# Nanobody design against the PTS system fructose-specific IIB component

The target was the fructose-specific IIB component of the PTS system, from the Terrabacteria group.

Target sequence: MTKKIVAVTACIAGIAHTYMAAENLKKYAKKEGYSIKVETQGAMGLENRLSQSDIDDADVVIFAVDTTVQEADRFEGKKVYKVGTSAVVKDGKAAIDNAVAQVE

Starting nanobody (both chains numbered sequentially): QVQLQESGGGLVQAGGSLRLSCTTSGFTFGPSFDSWFRQAPGEEREFVGAIASRSNKTDYADSVKGRFTISRDNAKNTFYLQMNSLKTEDTAVYYCAKMEVRYYGTGYELYYYWGQGTQVTVSS

The predicted pose of the binder on its target:
């Protein structure tokens, strides 16, 4: 059964780290055989918004963030793995592995 | 076709300063960031910093924050990396890049347009 991951990325400036973190999460989730949807909260605003059903169905929730997550109430009751955007940019594999390990 | 060319690399003593330039041509259709990456021998290319193409918002790697500054001169189609308080660990080939956010369906991809690189060597 394929694990379903949802993630939010948000850095303080809202530009490169936000999008590079999202790219790395997608890359390594796919390499490990997981499905993933990533919402970015950057300078372009909230993009790829996760639906409540996406969040409710998720096995793993990742906040790759350096600032407050907008609309965080959507995640009430979910166990969240939290990590900084710089760490995800540096090592997306570790971010995915650690997040998955947290729920196992 | 987006093209980028770096200039301004060279040898500099630790504690010194150096300014790199990146001259660009061509367009992106999506939002983009003008950025700098670097690669030391035997290491992966790492992000240094970026400036948004349509604003002055900047984003830097932790290792260079406070020492390096990105700026842009749109009249010259050029952006810059001002490097101050240089350390020997800053020695690398520096690449400018344009990072384009390309949207599809419900997602996006980053597409990179790379320059050829310029060597920066910081001696002790």

All structures and binding outcomes here were predicted by computation, and none was measured.

## The Tyr19 surface and the Ala13 to His17 stretch

Step 1 was P31L+V101M. In the starting binder, the first baseline, Pro31 rested on target Met44 and Val101 on target Tyr19. The pair was predicted to be tolerated, without benefit, and was not kept. Both new side chains preserved those contacts, and Met101 also reached target Met44, suggesting room for longer hydrophobic groups.

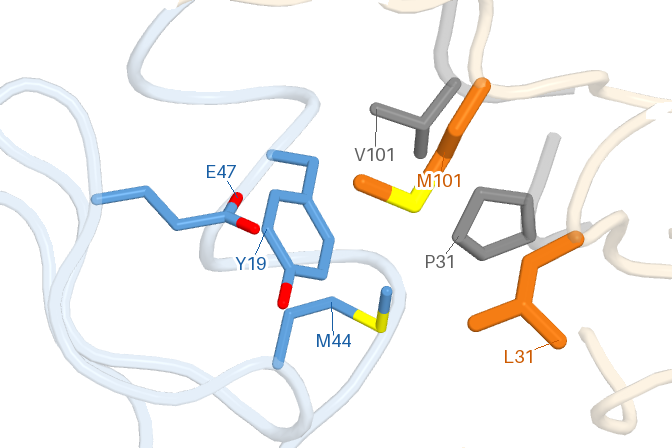
P31L+V101M beside target Tyr19, Met44 and Glu47, with old side chains gray, new ones orange and target residues blue. Each close-up shows one of several predicted models, with close polar atoms joined by dashes; the text goes by what most predictions agree on, which may be fewer bonds.

Step 2 tried F33Y+D59N. Binder Phe33 lay against target Ile15 and Tyr19. Binder Asp59 nestled against target Ile15 to His17, hydrogen bonding to the Ala16 and His17 backbone and the His17 side chain. Predicted affinity fell sharply, and no reliable binding mode emerged. Exposed backbone NH groups at the start of a helix suit a carboxylate, so losing the charge was a plausible cause, though F33Y may have contributed.

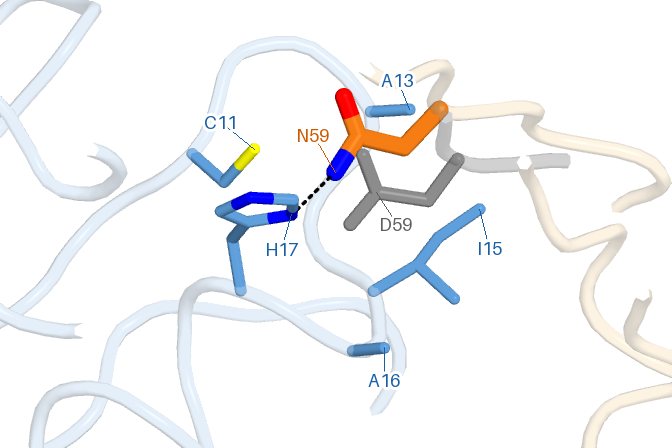
D59N beside target Ile15, Ala16 and His17.

In step 3, I51P+D59Q changed the same aspartate and binder Ile51, which grazed target Ile15. The variant scored far below the baseline and could not be placed with confidence. Glutamine is longer and uncharged, and proline may have distorted the strand leading into CDR2.

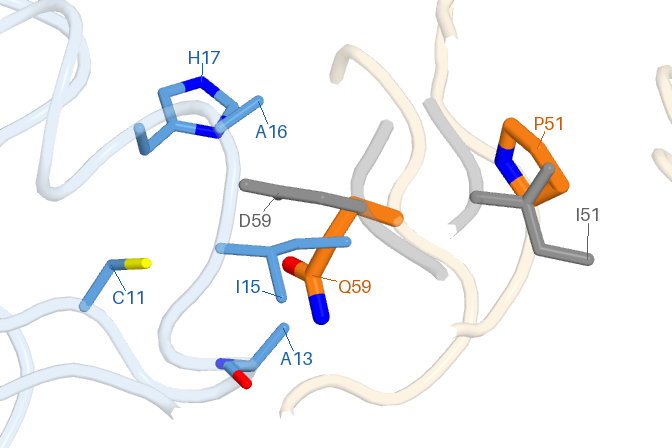
I51P+D59Q laid onto the earlier pose, near target Ala13, Ile15, Ala16 and His17.

Step 4, V101E+T106R, replaced binder Val101, on target Tyr19, and binder Thr106, at the edge of target Asn48. Predicted affinity held about level, and the baseline stayed. Glu101 touched target Met44 but sat near the like charge of target Glu47. Binder Tyr103 lost Glu47, while binder Tyr108 left target Tyr19 for Glu47 and Asn48, so gains and losses may have cancelled.

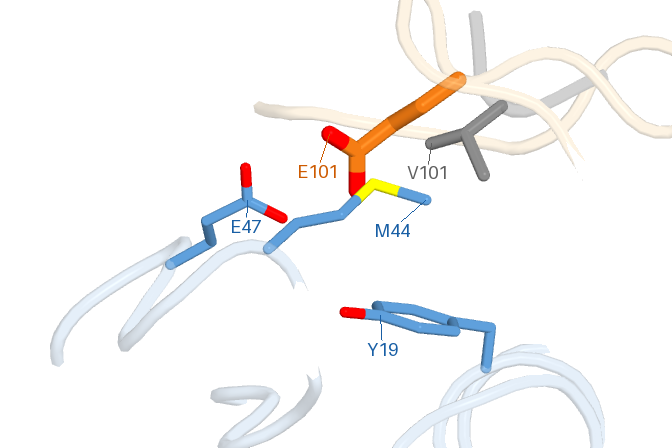
V101E among target Tyr19, Met44 and Glu47.

Step 5 combined A52K+D59E+Y103D+L110Y. Besides Asp59, these binder positions held Ala52, brushing target Ile15; Tyr103, hydrogen bonded to target Glu47; and Leu110, covering target Tyr19, Met20 and Glu23. The set was predicted to be severely damaging, with no dependable complex. Glutamate may have been too long despite keeping the charge, and Asp103 may have repelled target Glu47.

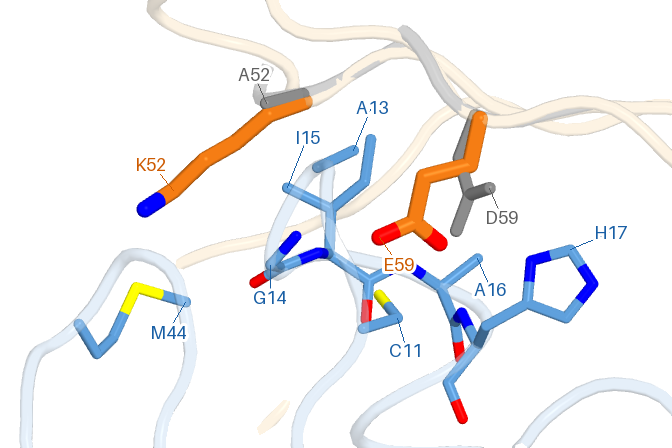
A52K+D59E laid onto the earlier pose, near target Ile15, His17 and Met44.

Step 6, A52T+T58Q, altered two binder residues that skimmed target Ile15, with Thr58 also near target Ala13. Predicted affinity fell. Thr52 now pressed on Ile15 and Gln58 remained peripheral, so the contacts did not explain the loss.

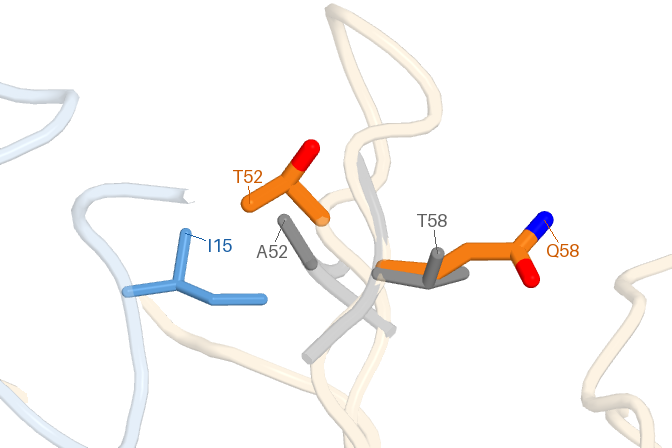
A52T+T58Q beside target Ile15.

Step 7 applied T58M+D59Y to the binder's peripheral Thr58 and the aspartate bonded to target Ala16 and His17. It scored far below the baseline, and its placement was uncertain. An aromatic ring probably could not reproduce the compact carboxylate's hydrogen bonds.

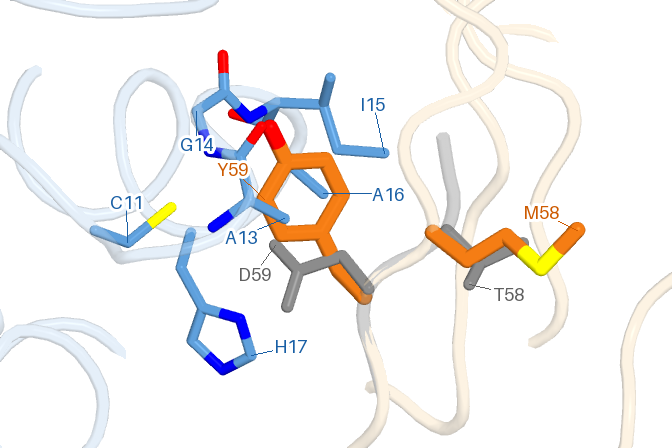
T58M+D59Y laid onto the earlier pose, near target Ala13 to His17.

Step 8 was P31V+F33A+K57H+D59W. Binder Pro31 had touched target Met44, Phe33 target Ile15 and Tyr19, and Asp59 the start of the target helix, while Lys57 only grazed target Ala13 and Ile15. Predicted affinity fell steeply, leaving no convincing complex. Lost aromatic packing and a bulky replacement for the aspartate were both plausible causes.

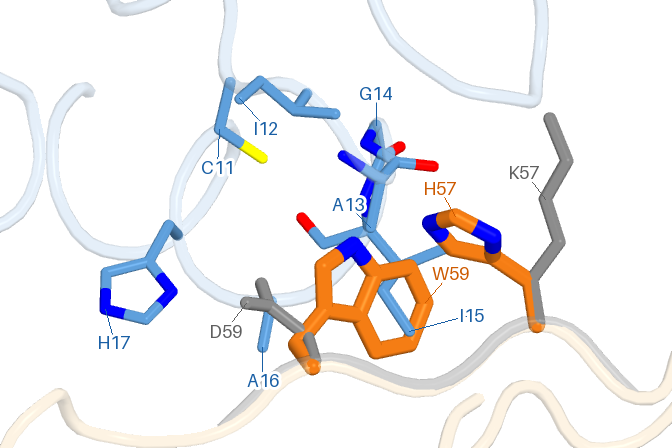
K57H+D59W laid onto the earlier pose, near target Cys11 to His17.

Step 9, K57R+Y111A, changed that lightly engaged lysine and binder Tyr111, which had no lasting target contact. The pair was predicted to be advantageous and became the baseline. Arg57 hydrogen bonded to the backbone of target Ala13 and lay against target Ile15 and Ala43. Arginine's longer reach and broad donor group probably helped, although an indirect effect of Y111A could not be excluded.

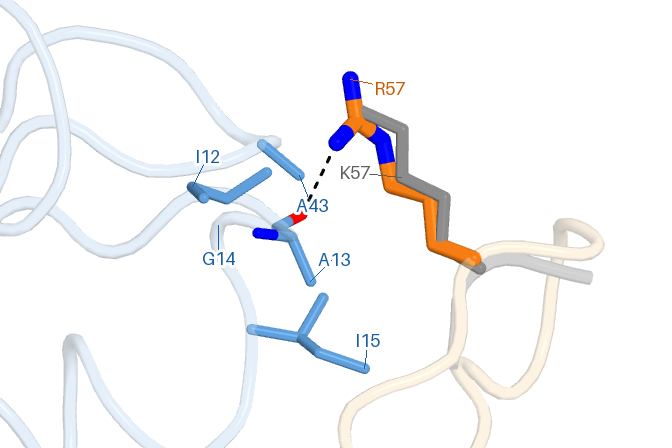
K57R beside target Ala13, Ile15 and Ala43.

## CDR3 and the neighboring helix contacts

Step 10 tried F33I+M99L+G107Q+L110I. Binder Phe33 now touched target Ile15, Ala16, Tyr19 and Met44. Binder Met99 and Leu110 shared target Met20, and binder Gly107 skimmed target Asn48. The variant scored far below the baseline, with no trustworthy binding mode. Branched replacements may have fitted this surface poorly despite being hydrophobic, or losing glycine may have strained the loop.

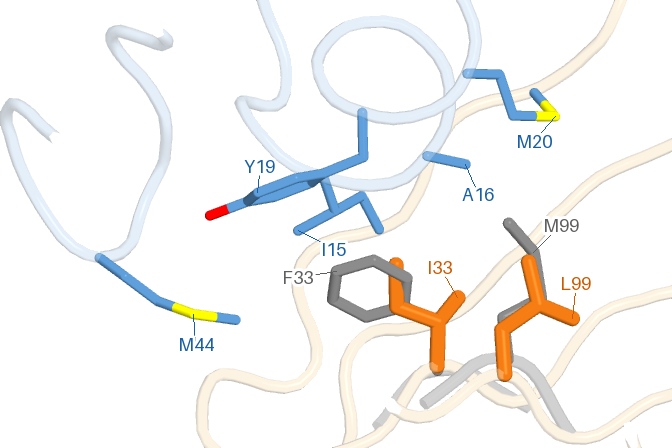
F33I+M99L laid onto the earlier pose, near target Ile15, Tyr19, Met20 and Met44.

Step 11 was Y104S+T106G+Y108V+E109S. Binder Tyr108 lay on target Tyr19, Thr40 and Asn48, its backbone bonded to target Lys26. Binder Thr106 grazed Asn48, while Tyr104 and Glu109 had no stable target partners. Predicted affinity rose, and all four swaps were carried forward.

Ser104 hydrogen bonded to target Lys26, Gly106 paired backbone to backbone with target Val38, Val108 settled on target Ala22, and Ser109 brushed target Glu23 and Lys26. Binder Tyr103 moved its hydrogen bond from target Glu47 to Thr40, and binder Tyr112 lost its bond to target Glu23. Smaller side chains probably let CDR3 lie along the target strand, but no single swap could be credited.

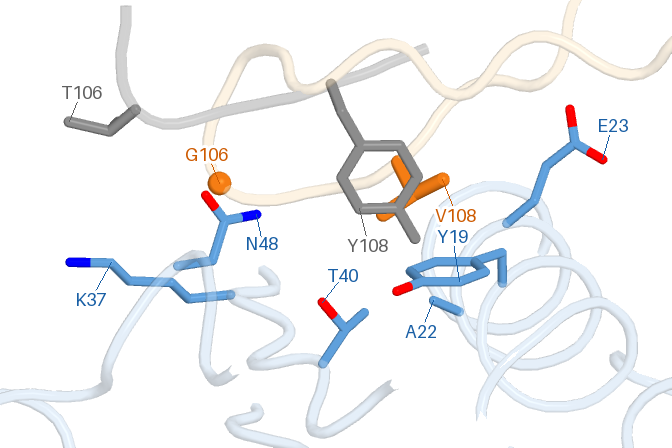
T106G+Y108V, with the old binder laid onto the new pose, near target Tyr19, Ala22, Thr40 and Asn48.

In step 12, D59F+L110Y replaced the binder aspartate at target Ala16 and His17 and the leucine covering target Tyr19, Met20 and Glu23. The pair was predicted to be highly damaging, and no clear docking arrangement remained. Phenylalanine could not supply the carboxylate's hydrogen bonds, and tyrosine may have crowded the helix.

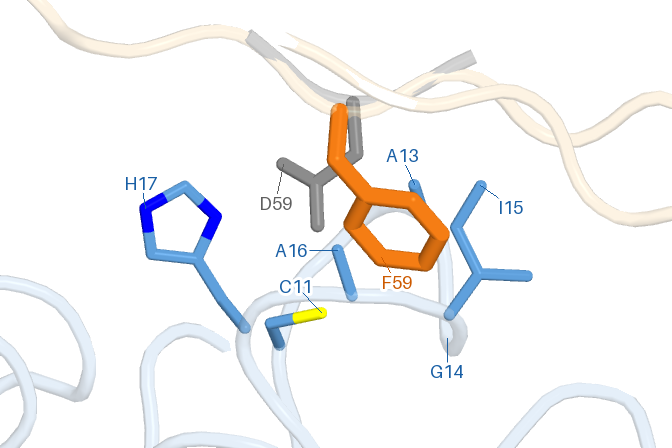
D59F laid onto the earlier pose, near target Ala13 to His17.

Step 13, V101Y+V108Y, changed binder Val101, on target Tyr19 and Met44, and binder Val108, on target Ala22. Predicted affinity fell sharply. Tyr101 added hydrogen bonds to target Thr40 and Asn48, and Tyr108 left Ala22 for target Glu47 and Asn48. Meanwhile binder Tyr103 lost its hold on Thr40 and Glu47. The new rings seemed to compete with it for the same patch, which may explain why added contacts did not help.

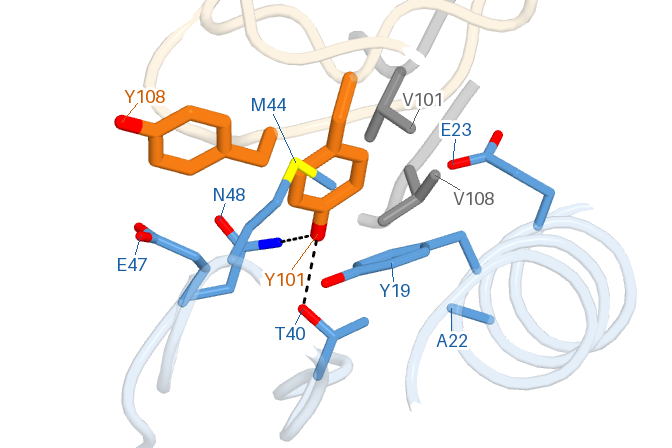
V101Y+V108Y among target Tyr19, Ala22, Thr40, Glu47 and Asn48.

Step 14 tested G107Q+V108Y, where the backbone of binder Gly107 bonded to target Asn48 and Val108 touched target Ala22. It scored below the baseline. Gln107 lost that bond, Tyr108 lay on target Glu47, and binder Tyr103 lost target Thr40, Glu47 and Asn48. Added bulk again appeared to unseat the loop.

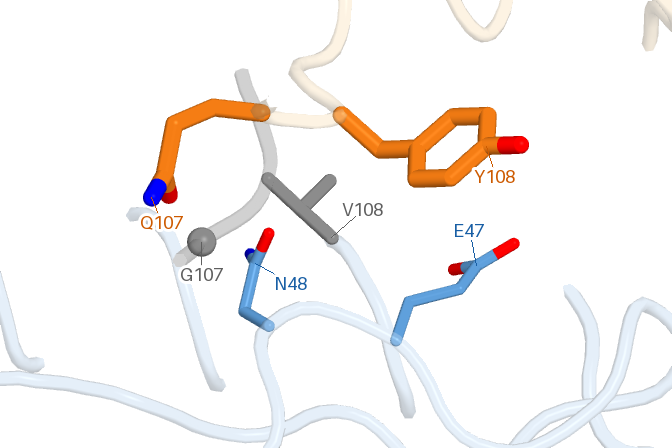
G107Q+V108Y, with the old binder laid onto the new pose, near target Glu47 and Asn48.

## Contacts around target Met44, Ala13 and Lys26

Step 15 was P31L+N56D. Binder Pro31 rested on target Met44, and binder Asn56 had no persistent target contact. The variant scored above the baseline and replaced it. Leu31 spanned target Tyr19 and Met44, while Asp56 stayed unengaged. Binder Phe33 lost target Ala16, and binder Val101 lost Met44. Leucine's wider coverage may have helped, but P31L had brought no gain alongside V101M in step 1, so the surrounding residues or N56D may have mattered.

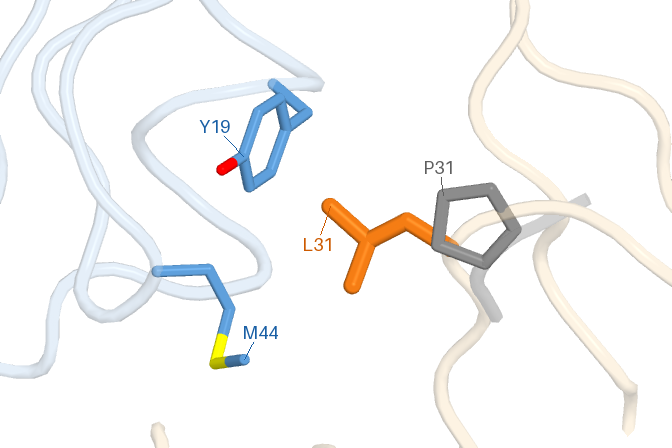
P31L beside target Tyr19 and Met44.

Step 16 combined F33I+A50I+D59V+S104D. Binder Phe33 touched target Ile15 and Tyr19, Ala50 skimmed target Ile15 and Ala16, Asp59 held the start of the target helix, and Ser104 bonded to target Lys26. The set was predicted to be severely damaging and gave no reliable complex. Valine's inability to replace the carboxylate was a likely cause, though the other swaps could have shared the blame.

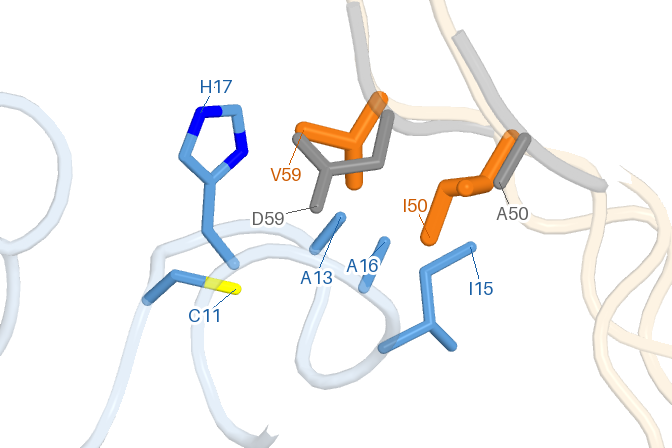
A50I+D59V laid onto the earlier pose, near target Ile15, Ala16 and His17.

Step 17, R57K+G106S, changed binder residues bonded to the backbones of target Ala13 and Val38, respectively. Predicted affinity fell. Both bonds disappeared: Lys57 only grazed target Ala13 and Ile15, and Ser106 brushed target Lys26 and Lys30. Binder Ser104 also released Lys26. Lysine probably lacked arginine's reach, and serine may have disfavored a backbone shape open to glycine.

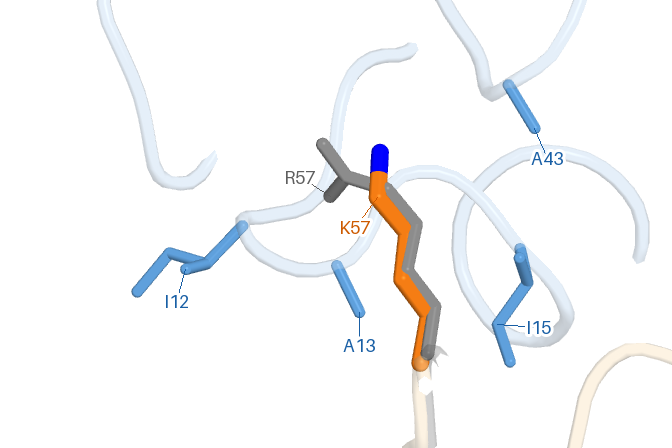
R57K beside target Ala13, Ile15 and Ala43.

Step 18, R57K+G105S+G106S+V108H, repeated those swaps and also changed binder Gly105, at the edge of target Lys30 and Ile36, and Val108, on target Ala22. It scored below the baseline. Lys57 again missed the Ala13 bond, and neither new serine engaged the target steadily. His108 lay on target Tyr19 and Thr40, and binder Tyr103 switched its hydrogen bond back to target Glu47. CDR3 seemed to have slipped toward its starting arrangement.

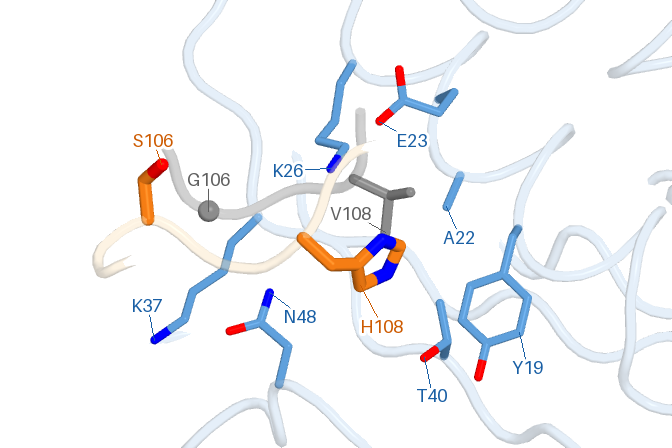
G106S+V108H near target Tyr19, Ala22, Lys26 and Thr40.

Step 19, D59S+S104Y, replaced the binder residues bonded to target Ala16 and His17 and to target Lys26. Predicted affinity fell steeply, although a bound arrangement was still modelled. Ser59 touched only target Ile15, and Tyr104 leaned on Lys26 without hydrogen bonding. Losing polar anchors at both sites probably accounted for the drop.

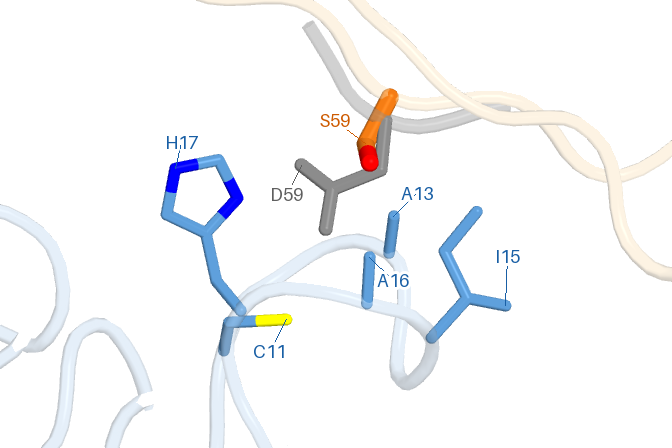
D59S beside target Ile15, Ala16 and His17.

## The whole interface

The best design came from step 15 and carried P31L+N56D+K57R+Y104S+T106G+Y108V+E109S+Y111A. It scored far above the starting nanobody, with a confidently predicted interface.

Final sequence: QVQLQESGGGLVQAGGSLRLSCTTSGFTFGLSFDSWFRQAPGEEREFVGAIASRSDRTDYADSVKGRFTISRDNAKNTFYLQMNSLKTEDTAVYYCAKMEVRYSGGGVSLAYYWGQGTQVTVSS

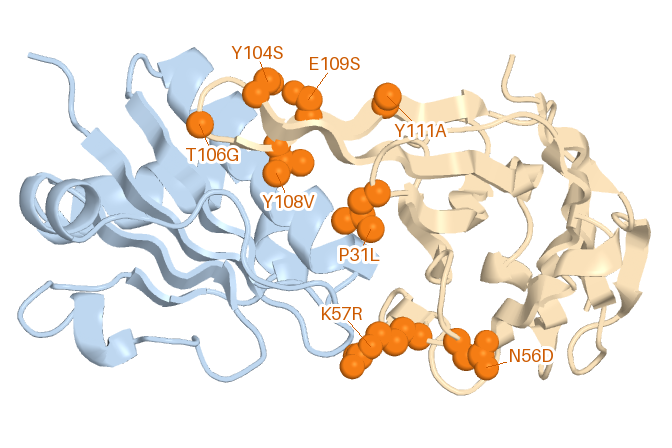
The final complex, with the target pale blue, the binder pale orange and side chains that differ from the start as orange spheres.

The predictions most consistently favored aspartate at binder position 59, capping the target helix at Ala16 and His17. Every variant lacking it fared far worse, even with glutamate or asparagine, although each also carried other swaps. Nearby, they favored designs with arginine at binder position 57, reaching the backbone of target Ala13.

The target's hydrophobic surface of Ile15, Ala16, Tyr19, Met20 and Met44 was best covered by binder Leu31, Phe33, Met99, Val101 and Leu110, along with the unvaried framework Phe47. In CDR3, the predictions favored small residues: Ser104 and Ser109 bonding to target Lys26, Gly106 and Gly107 offering their backbones to target Val38 and Asn48, and Val108 on target Ala22. This arrangement left binder Tyr103 bonded to target Thr40.

The predictions argued against replacing binder Asp59, reshaping several hydrophobic contacts at once, or putting bulky rings at positions 101, 104 and 108 of the compact CDR3 loop.